# Shaping a minibinder against a histidine kinase

A lone tyrosine is the only aromatic residue in this binding site, where helices rich in leucine and valine meet loops and several arginines. The target is a HAMP domain-containing histidine kinase from Chloroflexota, possibly just one domain of it.

Target sequence: MRDGVVKLITDRLVLYDVVEQARQALAARFAAQQVSLHNQVAPELPRIVLDERLFTQALIYLLESLLGANAAAGALHCWAEFEASPPHFHLRLHDTRPQTDLAALRRLFYAPMSALLSQRHSLPVILSRVVMRAHGGALQISRREQDGIMFDLFLPLMAVEPSVKALPAAQLFSDQPIEQPGDNL

Starting binder, 68 residues: DDDDDDDDEKRAMREQLKRYLRMIAQLLEYAEDQLAKSGGREKEKSRKAVNFLKKLFKAVKKMLKKLR

Predicted starting complex, target first:
């Protein structure tokens, strides 16, 4: 039964604008926690094919989970690069705040989603993971050498095409057990 | 005043769960389309995704029903 159900609607988007929409949607939360998000994504990057509403919401949920993992004030920096072979975006989010609980974030984003299913508080993370997987995306979370946490999101240029199989990090969103992120996608 | 605050929180939770359901329904339609187009090992991954999204939808519906 598909009458009245909104289909996945993709469009060619400027990645800068998508990140900015998520930042604006969280403006009150950022202000309350005294956190700033510096959107340093270059607007000149090639356009990316995404469902704008779903993907923006997935970014919002990801950012909320990061804010929940560390109550401290501070700065987040977001930038991206386009890589040509295969064509994809590497979106990076650097949380410069010390003492963010990396293990807690990895449990939410790497655990089998079936293990999180009954927990209402895990639903936003589950939905973020599903949306990223639907767009062929992959996520790595790591400790930055000197401080903070790095999220590395890899997104194909044509996210709705199955040809994104060449992005090995896509397995990070599977229902498989937690694996060590050290295999260099 | 306290009763009003509790009603507002419950209403906000209900609306949040409804947004989750709409999002899951859209993802499920996408996943079913991918299942129809896929073959080989990709078909098994797509089937697992469809099955998970169905379970997720039911779980959120149950949460919404319990909230009210």
């Amino acid at each position: 039964m598909r009458d009245g159900v909104v289909k996945l609607i993709t469009d060619r988007l400027v990645l800068y604008d998508v990140v900015e929409q998520a930042r604006q949607a969280l403006a009150a939360r950022f202000a309350a926690q005294q956190v700033s998000l510096h959107n340093q994504v270059a607007p000149e990057l090639p356009r990316i094919v995404l469902d704008e509403r779903l993907f923006t919401q997935a970014l919002i949920y990801l950012l909320e989970s990061l804010l929940g993992a560390n109550a401290a004030a501070g700065a987040l920096h977001c930038w991206a690069e386009f890589e040509a072979s295969p064509p994809h975006f590497h979106l990076r989010l650097h949380d410069t705040r010390p003492q963010t609980d990396l293990a807690a974030l990895r449990r939410l984003f790497y655990a089998p989603m079936s293990a999180l299913l009954s927990q209402r508080h895990s639903l936003p993370v589950i939905l973020s993971r599903v949306v990223m997987r639907a767009h062929g995306g992959a996520l790595q979370i790591s400790r930055r050498e000197q401080d903070g946490i790095m999220f590395d999101l890899f997104l194909p240029l044509m996210a709705v095409e199955p040809s994104v199989k060449a992005l090995p990090a896509a397995q990070l969103f599977s229902d498989q057990p937690i694996e060590q992120p050290g295999d260099n996608l | 005043d306290d009763d009003d605050d509790d009603d507002d929180e419950k209403r906000a939770m209900r609306e949040q769960l409804k947004r989750y359901l709409r999002m899951i329904a859209q993802l499920l339609e996408y996943a079913e389309d991918q299942l129809a187009k896929s073959g080989g090992r990709e078909k098994e991954k797509s089937r697992k995704a469809v099955n998970f999204l169905k379970k997720l939808f039911k779980a959120v519906k149950k949460m919404l029903k319990k909230l009210r």

The binder meets the target with two helices. Each round tests a binder mutation against the working design, the best version so far. Every structure and binding outcome here comes from computation, and nothing has been measured.

## Round 1: L17W

Does the L17W variant retain, exceed or fall short of the starting design's predicted binding?

Result: It falls far short. In helix 1, L17 grazes target R120 and L123. Tryptophan presses against L123, the binder shifts, and its M63 loses target S118 and L123. The ring is probably too bulky here.

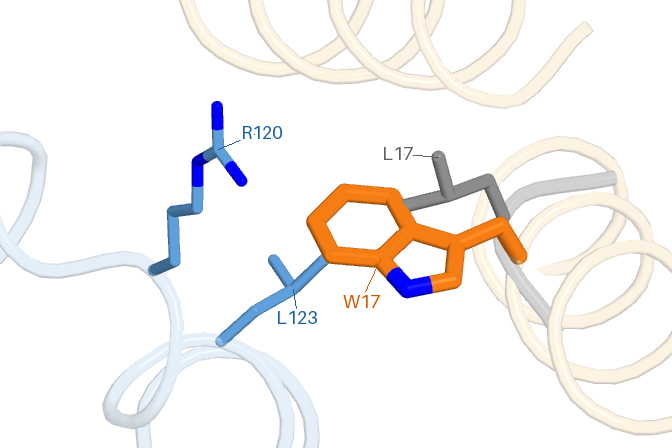
L17W near target R120 and L123, with the old side chain gray, the new one orange and target residues blue. Dashes in these pictures mark polar contacts in a single prediction; the text goes by what most predictions agree on, which may be fewer bonds.

## Round 2: E32D

What verdict would you give E32D for binding the target?

Result: Neutral; predicted binding is flat. E32 in helix 1 has no lasting target contact. Aspartate keeps the charge and only brushes target M1, although the binder repositions.

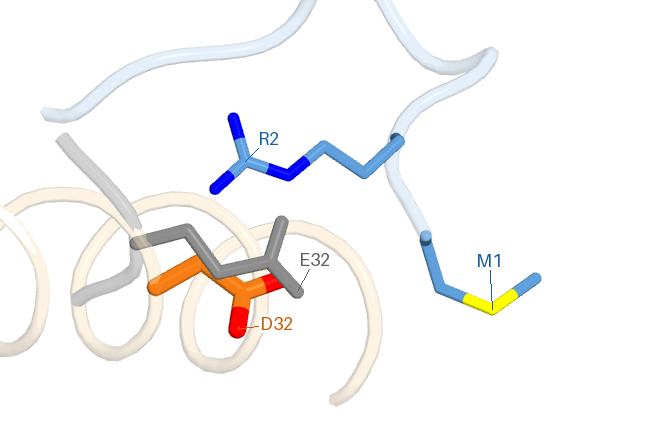
E32D with target M1 and R2.

## Round 3: Q26W

Is the Q26W variant predicted to bind more strongly than the working design, or more weakly?

Result: Much more weakly. Q26 in helix 1 lies against target V6 and L54 and hydrogen-bonds to D51. Tryptophan keeps the nonpolar contacts and adds target R53, but loses the hydrogen bond. That loss or the added bulk may outweigh the new contacts.

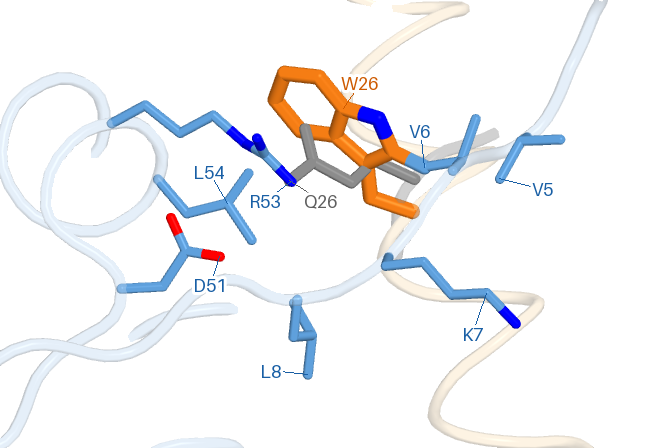
Q26W with target V6, D51, R53 and L54.

## Round 4: A49M

Is A49M likely to reinforce the interaction?

Result: Yes, it is predicted to. A49 in helix 2 makes no consistent target contact, whereas methionine reaches target R133. Its long, flexible side chain plausibly fills empty space beside the arginine. A49M joins the working design.

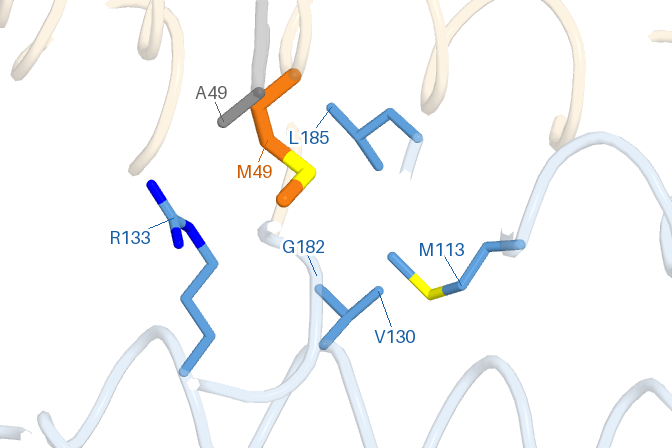
A49M with target V130 and R133.

## Round 5: L53Y

Does L53Y retain, exceed or fall short of the working design's predicted binding?

Result: It falls short. Leucine and tyrosine at this helix 2 position both touch target V130, so the contacts do not explain the decline. A rigid ring may fit less well.

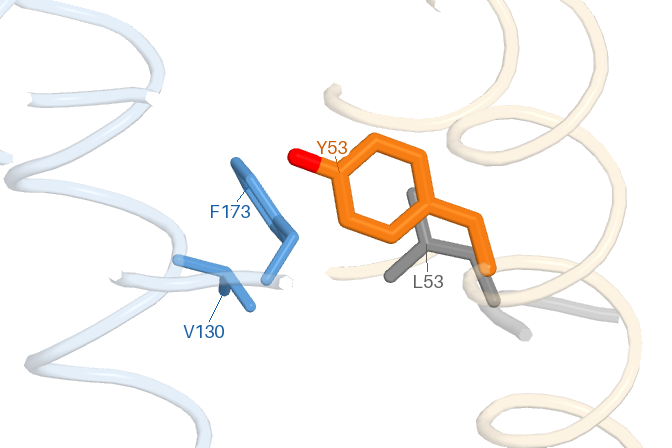
L53Y with target V130 and F173.

## Round 6: F52A

What is your verdict on F52A?

Result: Very unfavourable; predicted binding drops sharply. F52 in helix 2 covers target M113, L117, I126 and V130. Alanine touches only M113 and L185, probably leaving much of this hydrophobic patch unfilled.

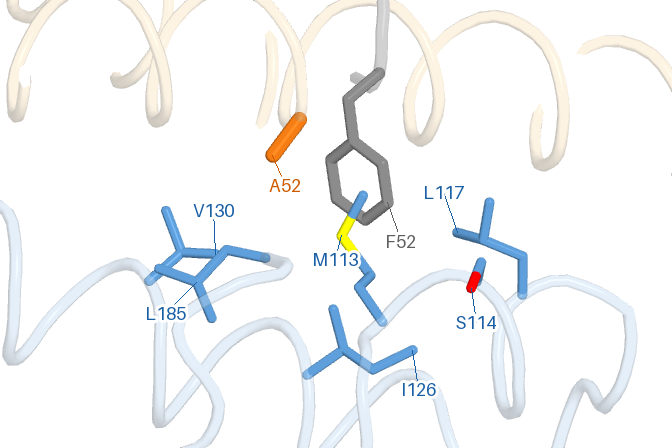
F52A with target M113, L117, I126, V130 and L185.

## Round 7: L27H

Should L27H make a stronger binder than the working design, or a weaker one?

Result: A far weaker one, by prediction. L27 in helix 1 nestles against target V130 and V131. With histidine, the complex cannot be modelled reliably. A polar ring likely suits these valines poorly.

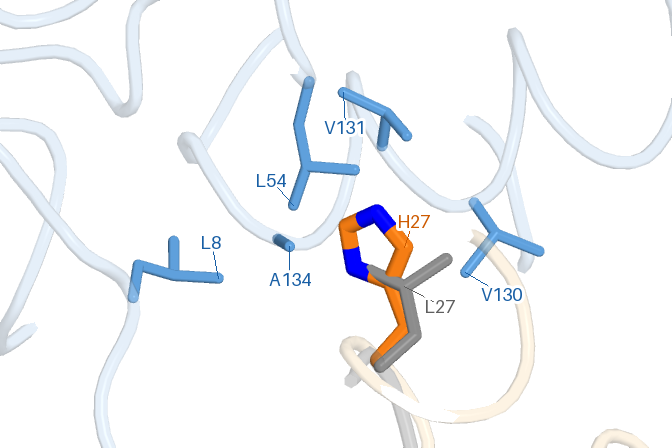
L27H laid onto the earlier design's pose, with target V130 and V131.

## Round 8: L27A

Is the interaction likely to be reinforced by L27A?

Result: No, it is predicted to be badly undermined. Alanine also leaves the binder's placement uncertain. Together with L27H, this suggests that target V130 and V131 need a partner both nonpolar and long enough to reach them.

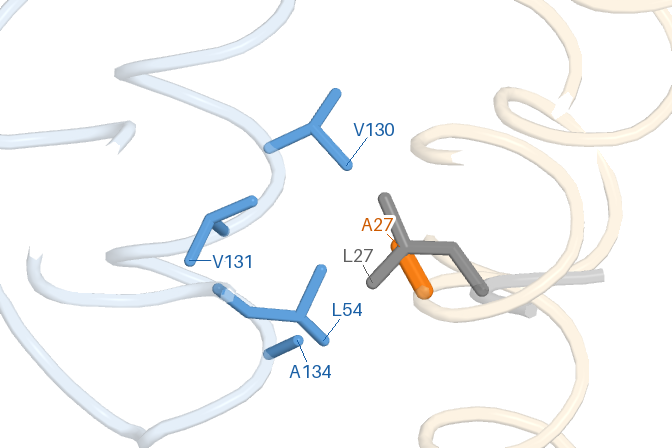
L27A with target L54, V130 and V131.

## Round 9: L67Q

Determine whether L67Q retains, exceeds or falls short of the working design's predicted binding.

Result: It retains it. L67, at the end of helix 2, only skims target R120. Glutamine gives up that touch at no apparent cost.

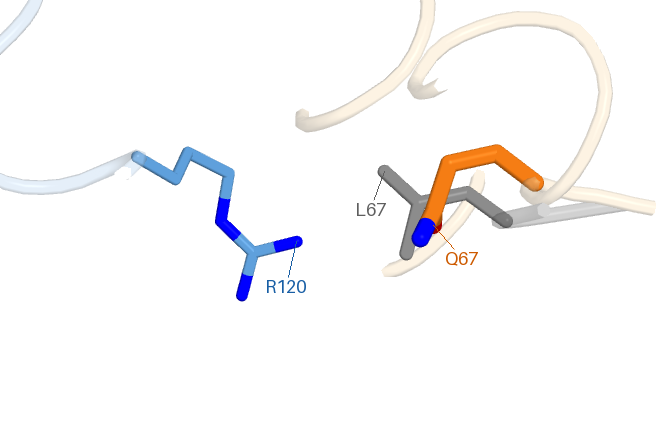
L67Q with target R120.

## Round 10: L53A

How would you judge L53A for binding?

Result: Strongly unfavourable; computed binding falls steeply. Replacing the leucine that touches target V130 leaves no dependable model of the complex. Alanine may be too small to support the interface or the binder's own fold.

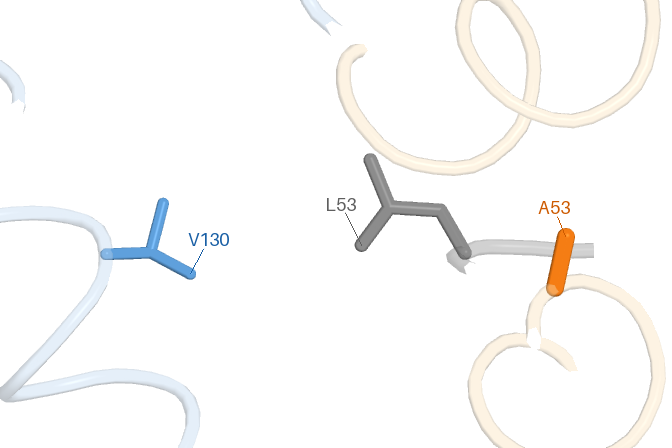
L53A with target V130.

## Round 11: Y20L

Which better describes the Y20L variant: a stronger binder than the working design, or a weaker one?

Result: A much weaker one, as modelled. Y20 in helix 1 spans target Y61, L123, P124 and L127. With leucine, no reliable binding arrangement emerges, suggesting that hydrophobicity alone cannot replace the broad ring.

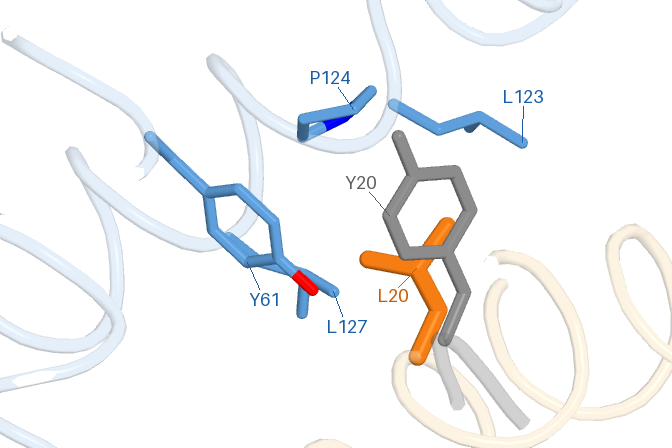
Y20L with target Y61, L123, P124 and L127.

## Round 12: L67W

Is L67W likely to strengthen the interaction?

Result: No, predicted binding stays about the same. Tryptophan leans on target R120 more fully than leucine does. Since glutamine is also neutral, this position seems to contribute little.

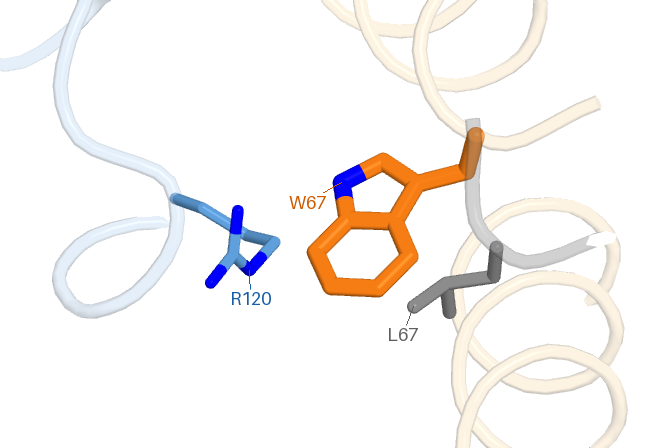
L67W with target R120.

## Round 13: L53F

Does L53F keep, surpass or fall short of the working design's predicted binding?

Result: It falls well short. Phenylalanine still touches target V130, and binder M23 gains target V131, so the contacts offer no explanation. With alanine and tyrosine also worse, the position appears to favour leucine's size and shape.

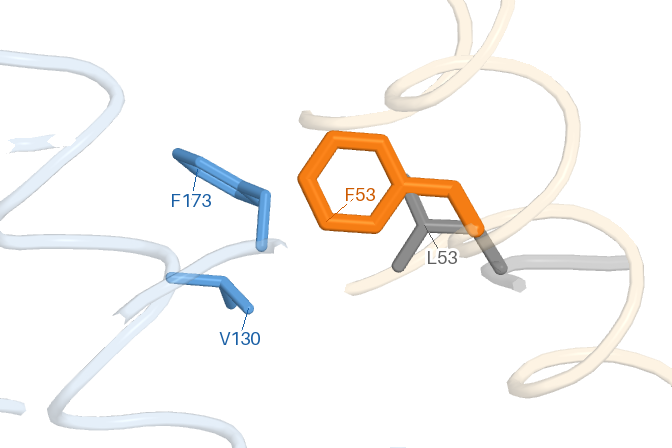
L53F with target V130 and F173.

## Round 14: Y30R

What verdict would you give Y30R?

Result: Favourable; predicted binding goes up. Y30 in helix 1 touches target L8 and A134 and hydrogen-bonds to the V160 backbone. R30 instead lies along target V6, K7, I9 and L54, forms a salt bridge with D51, and hydrogen-bonds to the K7 backbone, including through its own backbone.

The binder also moves. Its Q34 gains target V5 and V6, its L27 trades target V131 for L54, and its I24 and Q26 lose target L127 and L54, respectively. Arginine's reach and positive charge probably help fasten the target's N-terminal loop. Y30R is carried forward with A49M.

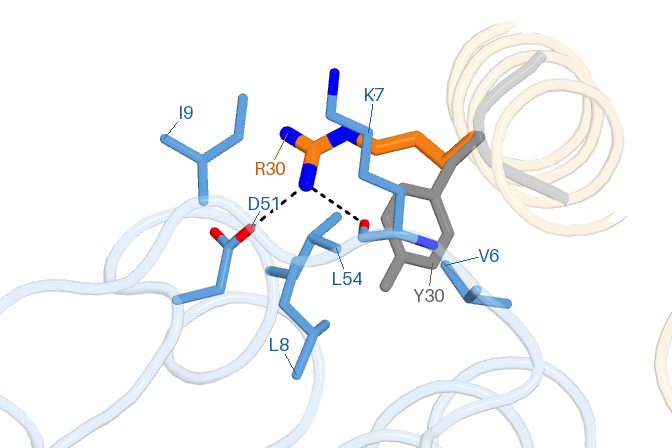
Y30R with target V6, K7, I9, D51 and L54, the old binder laid onto the new pose.

## Round 15: Q16Y

Would you expect Q16Y to bind more strongly than the working design, or more weakly?

Result: More weakly, in the prediction. Q16 in helix 1 has no regular partner, while tyrosine hydrogen-bonds to target R29. However, binder L17 loses target R120, binder F52 loses target L185, and binder K37 approaches the similarly charged target K7. These changes may outweigh the new bond.

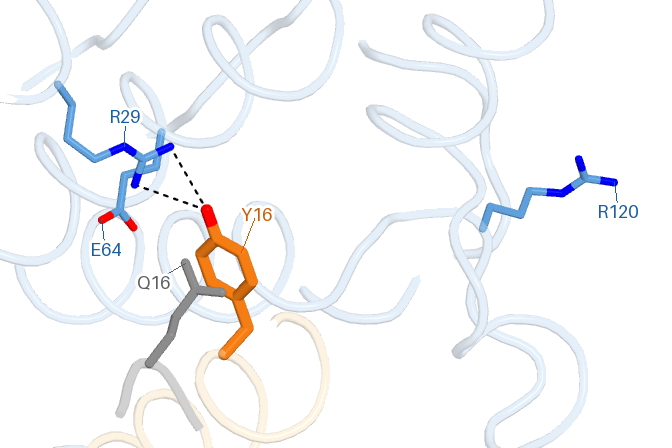
Q16Y with target R29, E64 and R120.

## Round 16: A59S

Is the interaction likely to be reinforced by A59S?

Result: No, it is predicted to stay much as it is. A59 in helix 2 lightly touches target L117, and serine hydrogen-bonds to that residue's backbone. Such a bond may merely replace one with water. Binder K37 again nears target K7.

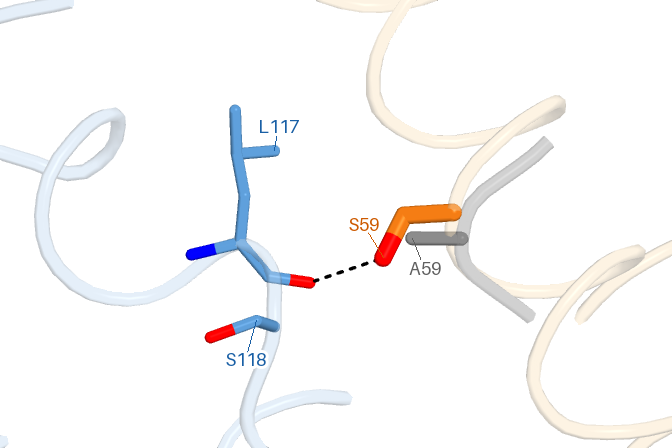
A59S with target L117 and S118.

## Round 17: Q34L

Does Q34L retain, exceed or fall short of the working design's predicted binding?

Result: It retains it. In helix 1, leucine keeps glutamine's contacts with target V5 and V6 and swaps G4 for M1. Binder D33 gains a salt bridge with target K7, perhaps offset by binder K37 approaching the same lysine. Binder F52 trades target L185 for I178.

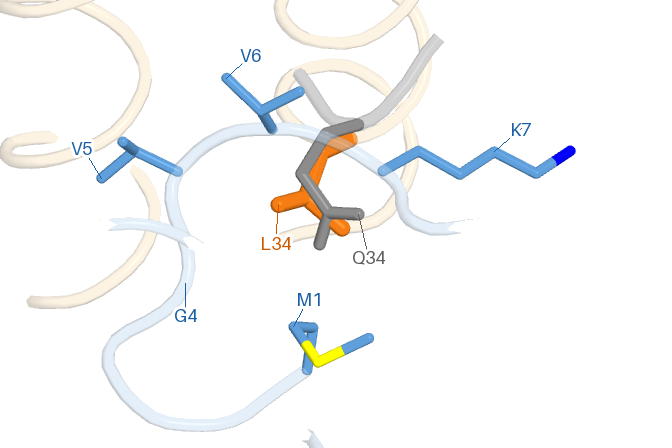
Q34L with target M1, G4, V5 and V6.

## Round 18: M23F

What is your verdict on M23F?

Result: Neutral; modelled binding holds level. M23 in helix 1 sits against target L54, Q57, Y61 and L127. Phenylalanine keeps these and adds V131, while binder I24 regains target L127. Either hydrophobic side chain seems to fill the space adequately.

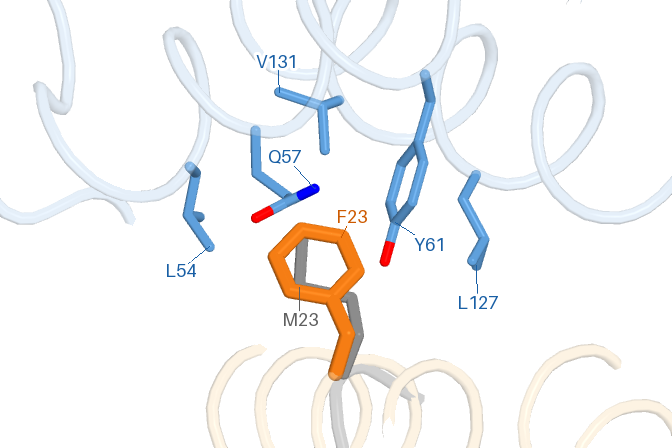
M23F with target L54, Q57, Y61, L127 and V131.

## The final design

The best design carries A49M and Y30R. It is predicted to bind far better than the start, and its interface is modelled with confidence.

Final sequence: DDDDDDDDEKRAMREQLKRYLRMIAQLLERAEDQLAKSGGREKEKSRKMVNFLKKLFKAVKKMLKKLR

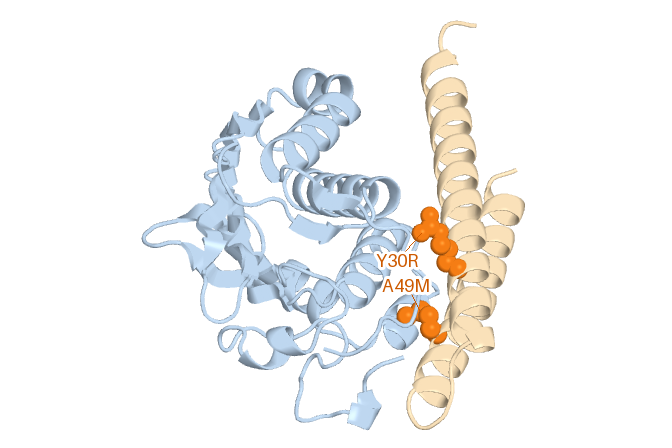
The final complex, with the target pale blue, the binder pale orange and side chains that differ from the start as orange spheres.

## What this target wants

The predictions favour a well-fitted hydrophobic centre. Binder Y20 supplies a broad ring against target Y61, L123, P124 and L127, and binder F52 another against target M113, L117 and I126. Leucine does best of the residues tried at binder positions 27 and 53, while position 23 accepts methionine or phenylalanine. Binder L56, V60 and M63 extend the interface but are untested.

Around this centre, the predictions favour long side chains: methionine at binder position 49, reaching target R133, and arginine at position 30, engaging target D51 and the K7 backbone. Binder positions 32, 34, 59 and 67 tolerate the mutations tried without clear gain.

The predictions argue against shrinking binder positions 20, 27, 52 or 53, and against histidine at 27, aromatic rings at 53, tryptophan at 17 or 26, and tyrosine at 16. An added contact or hydrogen bond alone is no assurance of better predicted binding.